# Antibody Fv mutations against an HTH araC/xylS-type domain-containing protein

The target is an HTH araC/xylS-type domain-containing protein from Actinomycetes.

Target sequence: MSRATFVRHFSHRTGMTVGTFLTHVRMMIAADLLTETDLTVAAVAAKVGYHSESAFGRAFRLASGSTPARFRRSSAA

Starting Fv, numbered sequentially along each chain: VH: EVQLVESGGGLVQPGGSLRLSCAASGFFIYFFKIHWVRQAPGKGLEWVASIRGRDGTTSYADSVKGRFTISADTSKNTAYLQMNSLRAEDTAVYYCARGRPSEGSSYDSSGALEYWGQGTLVTVSS VL: DIQMTQSPSSLSASVGDRVTITCRASQSIGNNLAWYQQKPGKAPKLLIYSASSLQSGVPSRFSGSRSGTDFTLTISSLQPEDFATYYCQQYYSSSGYTFGQGTKVEIK

Predicted structure:
């Protein structure tokens, strides 16, 4: 199976690219760490595979509409 | 860019069933409330149901409780509205909408509907 | 259920007019109110959330205000593209949101 064929089948089945799906999973894990632990945002970023807190922050804001810090605070409701 | 695309509308007999889909792109539904809002021909807007993507918490209008079920499949980034025991008064264009980002407390504006799909028509007729 | 009573049901106005639409909640809802614009054949568009906060990309001629359970949408100088139907919506009740019945703004 070619890379192009695999990507097409994956995208058809899931409605997203492989990269987008992996980002989705990483952001879901990050959300749980932010709300269920007292880990720093930097530590959360590292745990979900980001070398940079700022890169994680941008990715998380794109995915969730909120910064990691704001997301953590809003979970108190 | 944020998009919501509804599908699954059509003609159905009273008492029948239909499942609507809301395919989302440009964001992850896990992080938002997804809503269904309907509009009967020539009438105003009526909120139908919502789901919070993160924990699956649902809410329903009294007019549809027990007949409609909202759900979400985060792996497909898609929300659904299962409509059972359909009635003539359920005839409407059904919109899928994304609430604003959730915030805890009195500042939570996630019930304000920031992005809307184009709608899908459901006709319930003998 | 929280009922939203919107008035007027329709109005006629000219380009440049100041237009005011009101919405009354049947109980206190705080600032949990949104305003929408809908043109024929189109999905609604969010204008105002939290009673008075302007949604991104919405022209500044639109504004919202609250006095108790009375909410007002104001268009300071009506433009040709503002002829549409406007709805208020409460999102206070976790058991159900409700819309006003709509206000159609027409050309005089």
């Amino acid at each position: 199976m070619s890379r192009a064929t695999f990507v097409r089948h994956f995208s058809h089945r899931t409605g997203m690219t492989v990269g987008t799906f992996l980002t989705h999973v990483r952001m879901m894990i990050a959300a749980d760490l932010l709300t269920e632990t007292d880990l720093t945002v930097a530590a959360v970023a590292a745990k979900v595979g980001y070398h940079s807190e700022s890169a994680f922050g941008r990715a998380f804001r794109l995915a969730s509409g909120s910064t990691p810090a704001r997301f953590r605070r809003s979970s108190a409701a | 860019e944020v998009q919501l695309v509804e599908s699954g509308g059509g003609l159905v007999q009273p008492g029948g069933s239909l499942r609507l889909s809301c395919a989302a792109s440009g964001f992850f539904i896990y992080f938002f409330k997804i809503h269904w809002v309907r509009q009967a021909p020539g009438k105003g807007l009526e909120w139908v149901a919502s789901i919070r993507g993160r924990d699956g918490t649902t809410s329903y209008a009294d007019s549809v409780k027990g007949r409609f079920t909202i759900s979400a499949d985060t792996s497909k980034n898609t929300a659904y509205l299962q409509m059972n025991s359909l009635r003539a008064e359920d005839t409407a264009v059904y919109y899928c909408a994304r609430g604003r980002p959730s915030e805890g407390s009195s500042y939570d504006s996630s019930g304000a509907l920031e992005y809307w799909g184009q709608g899908t028509l459901v006709t319930v007729s003998s | 259920d929280i009922q939203m009573t919107q008035s007027p049901s329709s109005l006629s106005a000219s380009v440049g007019d100041r237009v005011t639409i009101t919405c009354r909640a049947s109980q206190s809802i705080g600032n949990n109110l949104a305003w929408y614009q809908q043109k024929p054949g189109k999905a609604p568009k969010l204008l105002i959330y939290s009673a008075s906060s302007l949604q991104s990309g919405v022209p500044s001629r639109f504004s919202g205000s609250r006095s108790g359970t009375d909410f007002t949408l104001t268009i300071s100088s009506l433009q040709p593209e503002d002829f549409a139907t406007y709805y208020c919506q409460q999102y206070y009740s976790s058991s159900g949101y409700t819309f006003g019945q709509g206000t159609k703004v027409e050309i005089k």

All structures are computed, and every statement about binding is a prediction from the modeled interface rather than a measurement.

## The CDR-H2 loop

In trial 1, heavy-chain p.Arg52Asn may make the binder more potent than the starting design. Neither side chain holds a steady contact with the target, so the benefit is probably indirect. Elsewhere, heavy-chain Phe28 gains a backbone-to-backbone hydrogen bond with target Ala63, and heavy-chain Glu103 forms a salt bridge with target Arg70, while heavy-chain Tyr30 loses its hydrogen bond to target Asp32. The mutation is carried forward.

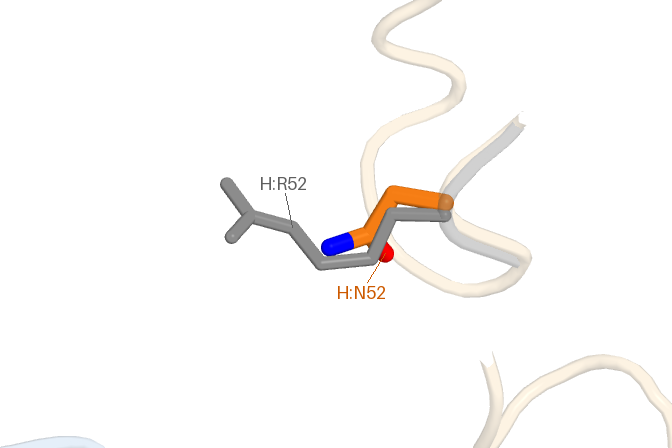
Heavy-chain p.Arg52Asn, with the old side chain in gray and the new one in orange; target residues, blue in the close-ups, are too distant to appear here. These views use one predicted model apiece and draw its polar contacts as dashes; only those that persist from model to model count as bonds in the text.

Trial 2, heavy-chain p.Arg54Ile, gives a much worse predicted binder than the best design so far. Arg54 forms a salt bridge with target Asp32, donates hydrogen bonds to Thr35 and the Ala31 backbone, and rests against Ala31 and Phe71. The mutant cannot be placed on the target with confidence. Isoleucine has neither the charge nor the side-chain donors that this helical surface appears to need, and Arg54 stays.

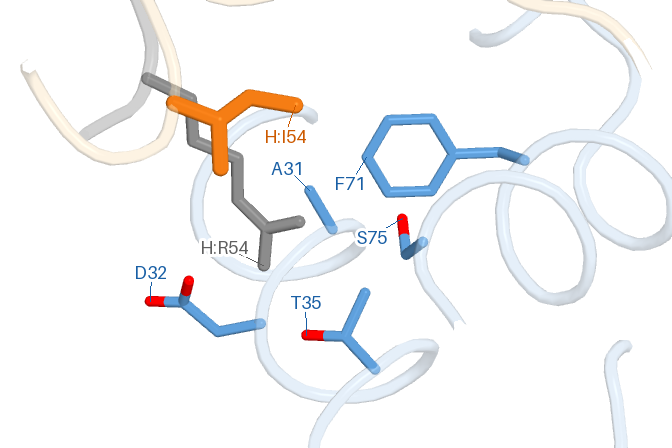
Heavy-chain p.Arg54Ile beside target Ala31, Asp32, Thr35, Phe71 and Ser75.

## Positions 31 and 32 of CDR-H1

Bearing heavy-chain p.Phe32Glu in trial 3, the binder is predicted to bind far less strongly. Phe32 lies against target Ser64, whereas the glutamate variant has no reliable bound arrangement. The ring may matter for covering this helix end, for supporting its own loop, or both. The mutation is dropped.

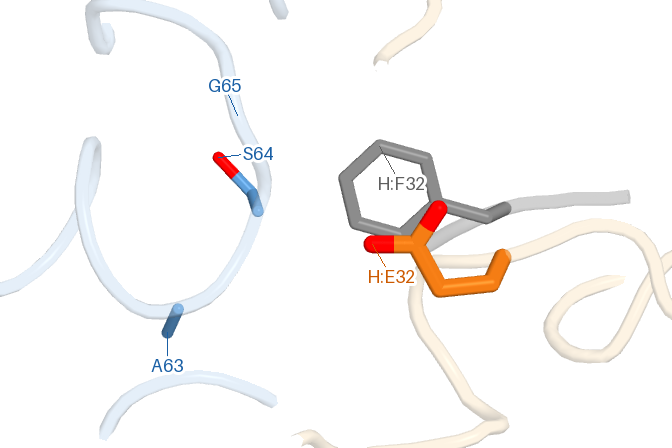
Heavy-chain p.Phe32Glu near target Ala63, Ser64 and Gly65.

In trial 4, heavy-chain p.Phe31Leu may leave the binder much less potent than the best design so far. Phe31 occupies a largely hydrophobic pocket formed by target Met27, Ala31, Phe60, Ala63, Ser64 and Phe71. With leucine, the model settles on no dependable complex. A smaller, nonaromatic side chain probably fills this space poorly, and phenylalanine is retained.

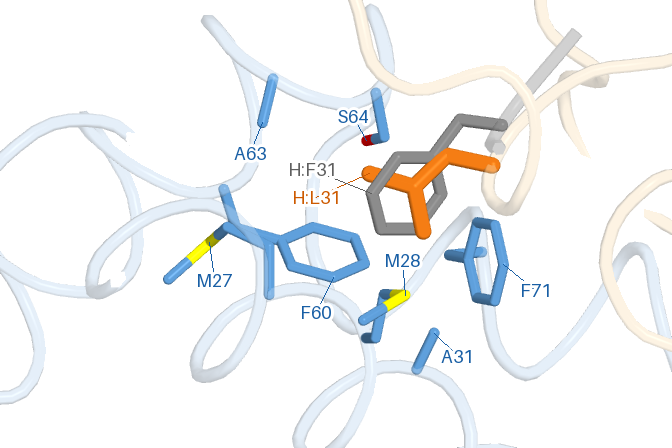
Heavy-chain p.Phe31Leu among target Met27, Met28, Ala31, Phe60, Ala63, Ser64 and Phe71.

## CDR-H3 and CDR-H1

Trial 5, heavy-chain p.Ser102Asp, yields a worse predicted binder and is set aside. Ser102 in CDR-H3 grazes target Ser66 and Ser74, and aspartate keeps only the faint contact with Ser74. So small a change explains little, although an added charge without a partner could be costly.

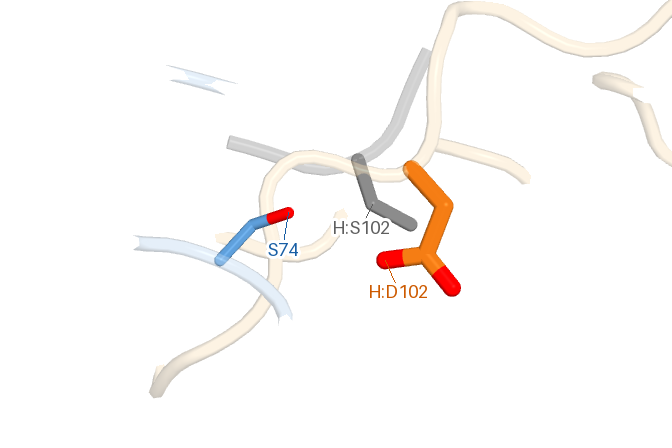
Heavy-chain p.Ser102Asp near target Ser74.

With heavy-chain p.Glu103Asp in trial 6, the binder is expected to bind less strongly. The salt bridge from Glu103 to target Arg70 gives way to glancing contacts with Arg70 and Ser74. Aspartate has the same charge but is one methylene shorter, which suggests insufficient reach. Glutamate stays.

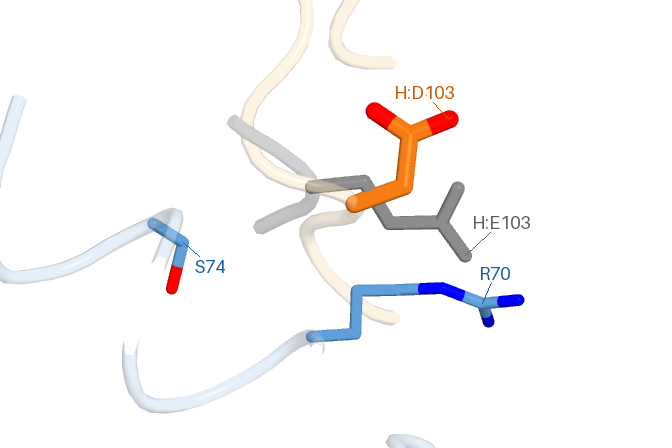
Heavy-chain p.Glu103Asp with target Arg70 and Ser74.

In trial 7, heavy-chain p.Gly26Ser may lower potency relative to the best design so far. Gly26 in CDR-H1 brushes target Leu62, while serine makes no lasting contact. Heavy-chain Asn77 comes to rest on target Met16, but heavy-chain Phe28 loses its backbone hydrogen bond with target Ala63. Glycine may permit a loop shape that serine disfavors, and it is kept.

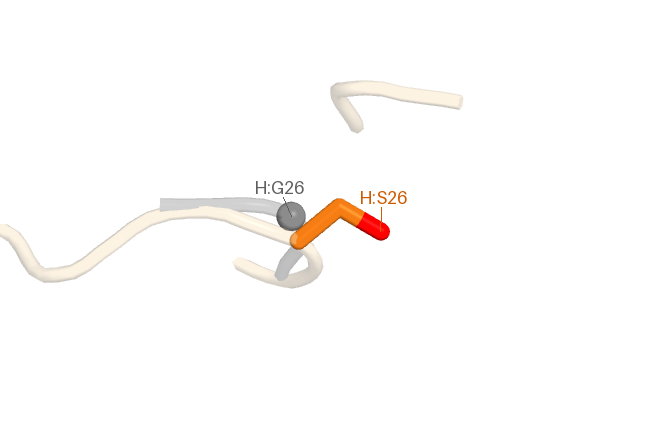
Heavy-chain p.Gly26Ser, with no target residue near enough to draw.

Trial 8, heavy-chain p.Phe31Ile, produces a far worse binder in the prediction and is discarded. The ring's contacts in the pocket between target Met27, Phe60 and Phe71 are replaced by an uncertain docking. As with leucine, hydrophobicity alone seems insufficient without the size and flat shape of phenylalanine.

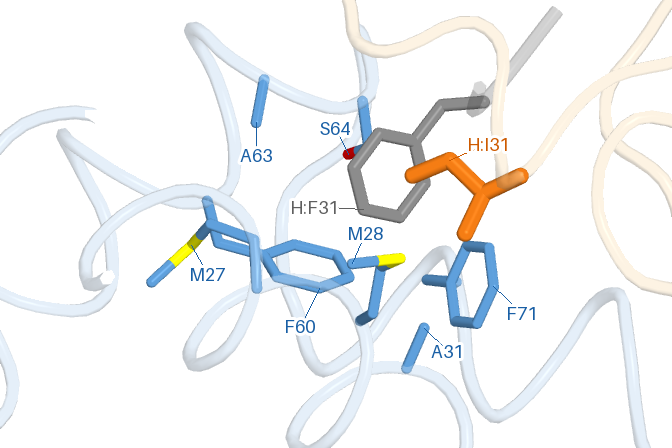
Heavy-chain p.Phe31Ile among target Met27, Met28, Ala31, Phe60, Ala63, Ser64 and Phe71.

Carrying heavy-chain p.Gly111Asn in trial 9, the binder is predicted to bind more strongly, and it becomes the best design so far. Neither residue at this CDR-H3 position engages the target steadily, and the salt bridge between heavy-chain Glu103 and target Arg70 disappears. The contacts therefore do not explain the gain. Replacing glycine might restrain the long loop.

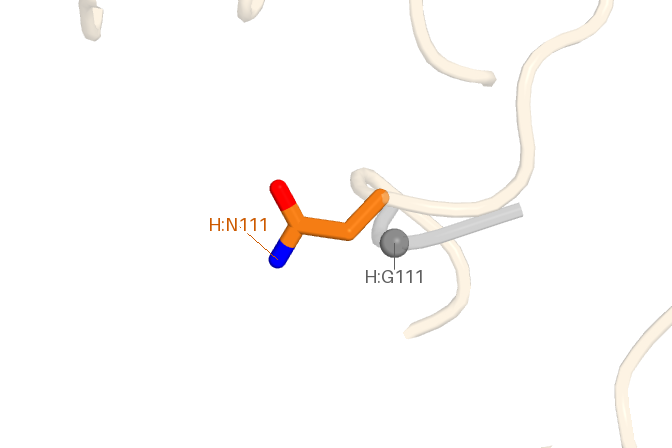
Heavy-chain p.Gly111Asn, with no target residue within drawing distance.

## CDR-H1 along the target helices

In trial 10, heavy-chain p.Phe28Val may raise potency over the best design so far. Valine preserves the packing against target His24 and Ala63 and the backbone hydrogen bond with Ala63, giving up only the contact with Met28. Heavy-chain Tyr30 also regains its hydrogen bond to target Asp32. The smaller side chain may let the loop sit more comfortably on the helices, and the mutation is adopted.

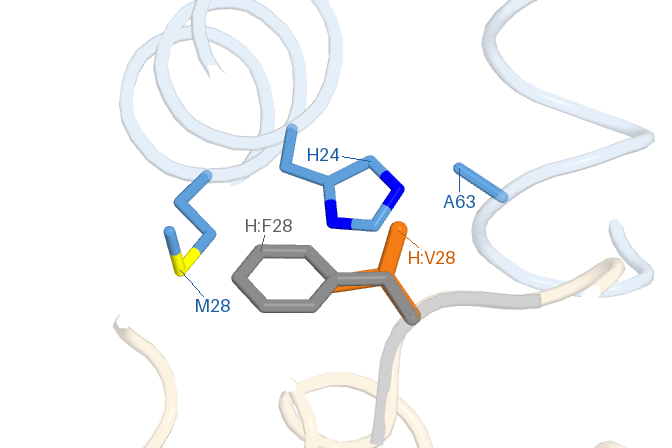
Heavy-chain p.Phe28Val against target His24, Met28 and Ala63.

Trial 11, heavy-chain p.Phe32Gln, gives a much poorer predicted binder and is not kept. Glutamine exchanges the ring's packing on target Ser64 for a hydrogen bond to that residue's backbone, which apparently does not compensate. Since neutral glutamine and charged glutamate both fare badly, loss of the ring is a likelier cause than charge alone.

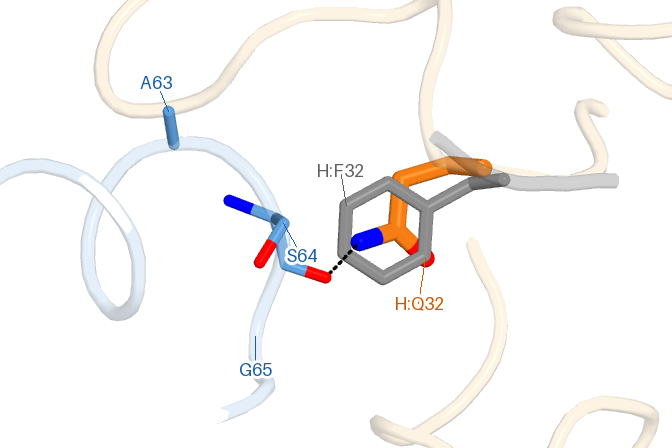
Heavy-chain p.Phe32Gln near target Ala63, Ser64 and Gly65.

Bearing heavy-chain p.Phe31Tyr in trial 12, the binder is expected to bind far more weakly. Although tyrosine keeps an aromatic ring, no trustworthy complex emerges to replace the fit of Phe31. The pocket may lack room or a polar partner for the hydroxyl. Together with leucine and isoleucine, this suggests a site closely matched to phenylalanine, which remains.

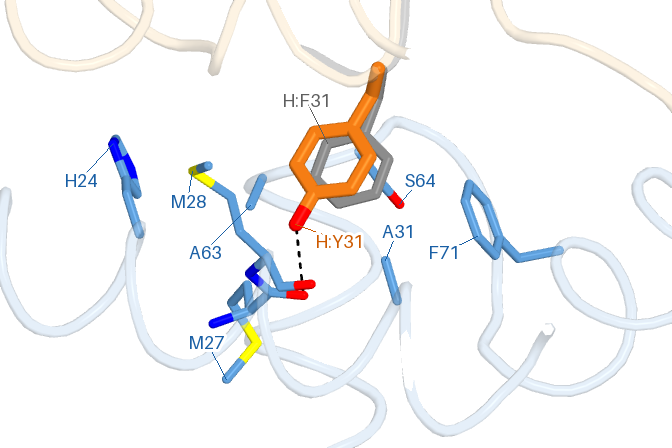
Heavy-chain p.Phe31Tyr among target His24, Met27, Met28, Ala31, Ala63, Ser64 and Phe71.

In trial 13, heavy-chain p.Phe27Val may render the binder much less potent, and it is rejected. Both side chains only skim target His24, Leu62 and Ala63, so the contacts do not account for the loss. An aromatic residue here often supports CDR-H1 from within the antibody, and Phe27 may do so.

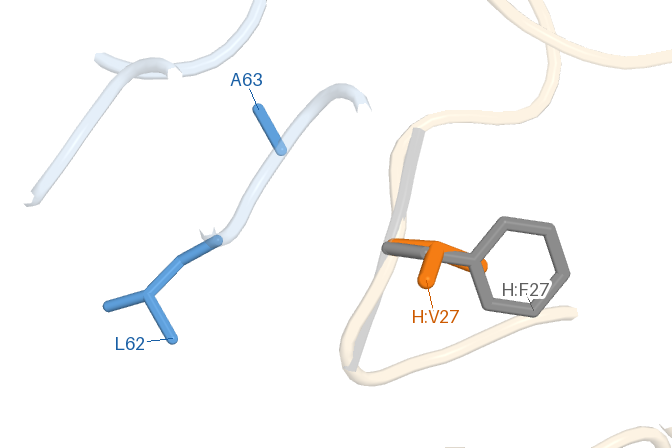
Heavy-chain p.Phe27Val near target Leu62 and Ala63.

## Loop contacts near target Ser74 and Asp32

Trial 14, heavy-chain p.Gly104Ala, brings essentially no change in predicted binding. Glycine and alanine each make only marginal contact with target Ser74, so this CDR-H3 position seems to accept a methyl group without profiting from it. The best design so far keeps glycine.

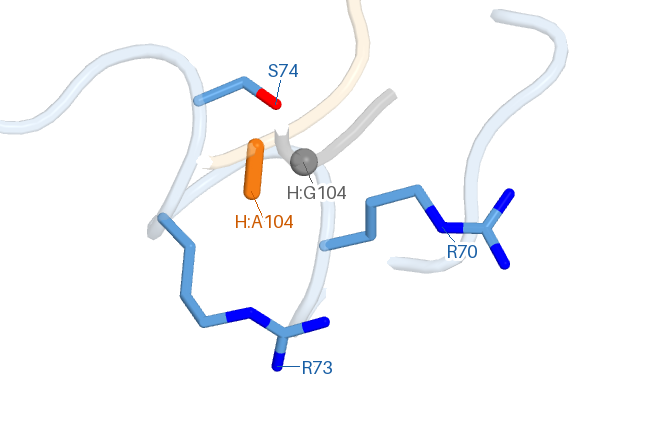
Heavy-chain p.Gly104Ala near target Arg70, Arg73 and Ser74.

With heavy-chain p.Tyr30Lys in trial 15, the binder is predicted to bind less strongly. Lysine still lies against target Met28 but loses the tyrosine's hydrogen bond to Asp32 and forms no salt bridge in its place. Heavy-chain Val28 and Phe31 gain contact with target Met28, while Phe31 loses target Phe60 and heavy-chain Arg54 loses its hydrogen bond to target Thr35. Tyrosine may help keep these neighbors aligned, and it is retained.

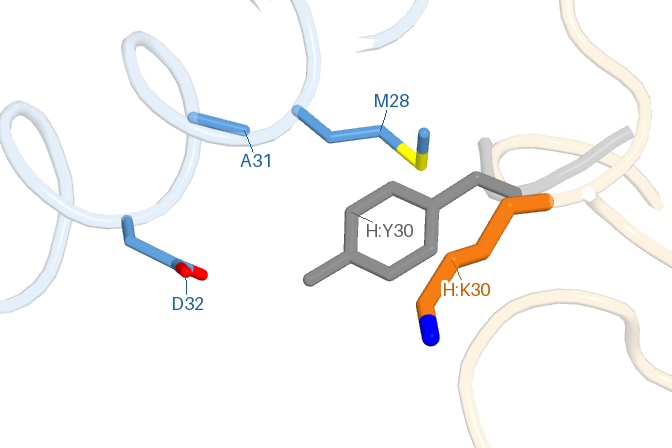
Heavy-chain p.Tyr30Lys with target Met28, Ala31 and Asp32.

## The resulting interface

The best design overall comes from trial 10 and combines heavy-chain p.Phe28Val, p.Arg52Asn and p.Gly111Asn. It is predicted to bind far better than the starting design, with a confidently modeled interface.

Final sequence: VH: EVQLVESGGGLVQPGGSLRLSCAASGFVIYFFKIHWVRQAPGKGLEWVASINGRDGTTSYADSVKGRFTISADTSKNTAYLQMNSLRAEDTAVYYCARGRPSEGSSYDSSNALEYWGQGTLVTVSS VL: DIQMTQSPSSLSASVGDRVTITCRASQSIGNNLAWYQQKPGKAPKLLIYSASSLQSGVPSRFSGSRSGTDFTLTISSLQPEDFATYYCQQYYSSSGYTFGQGTKVEIK

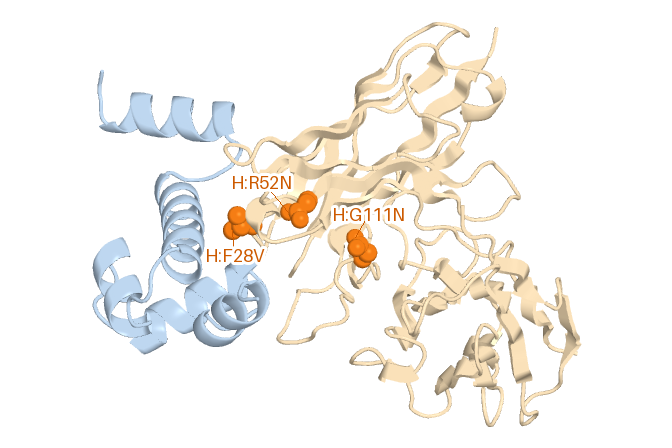
The whole final complex, with the target in pale blue, the binder in pale orange and the side chains that differ from the start as orange spheres.

The predictions favor an interface carried by the heavy chain. Its Phe31 fills the hydrophobic pocket around target Met27, Phe60 and Phe71, and its Phe32 covers target Ser64. Heavy-chain Arg54 supplies a long, positive side chain for target Asp32 and Thr35, while Tyr30 combines packing on target Met28 with a hydrogen bond to Asp32. At heavy-chain position 28, compact valine is preferred to phenylalanine, with the backbone bonded to target Ala63. Heavy-chain Thr74, Lys76, Asn77 and Pro101 add packing but remain untested.

Away from the main contacts, the predictions favor heavy-chain Gly26, Phe27, Asn52 and Asn111, possibly for their effects on loop shape. They disfavor leucine, isoleucine or tyrosine at heavy-chain position 31, glutamate or glutamine at 32, isoleucine at 54, lysine at 30, serine at 26, valine at 27, and aspartate at 102 or 103.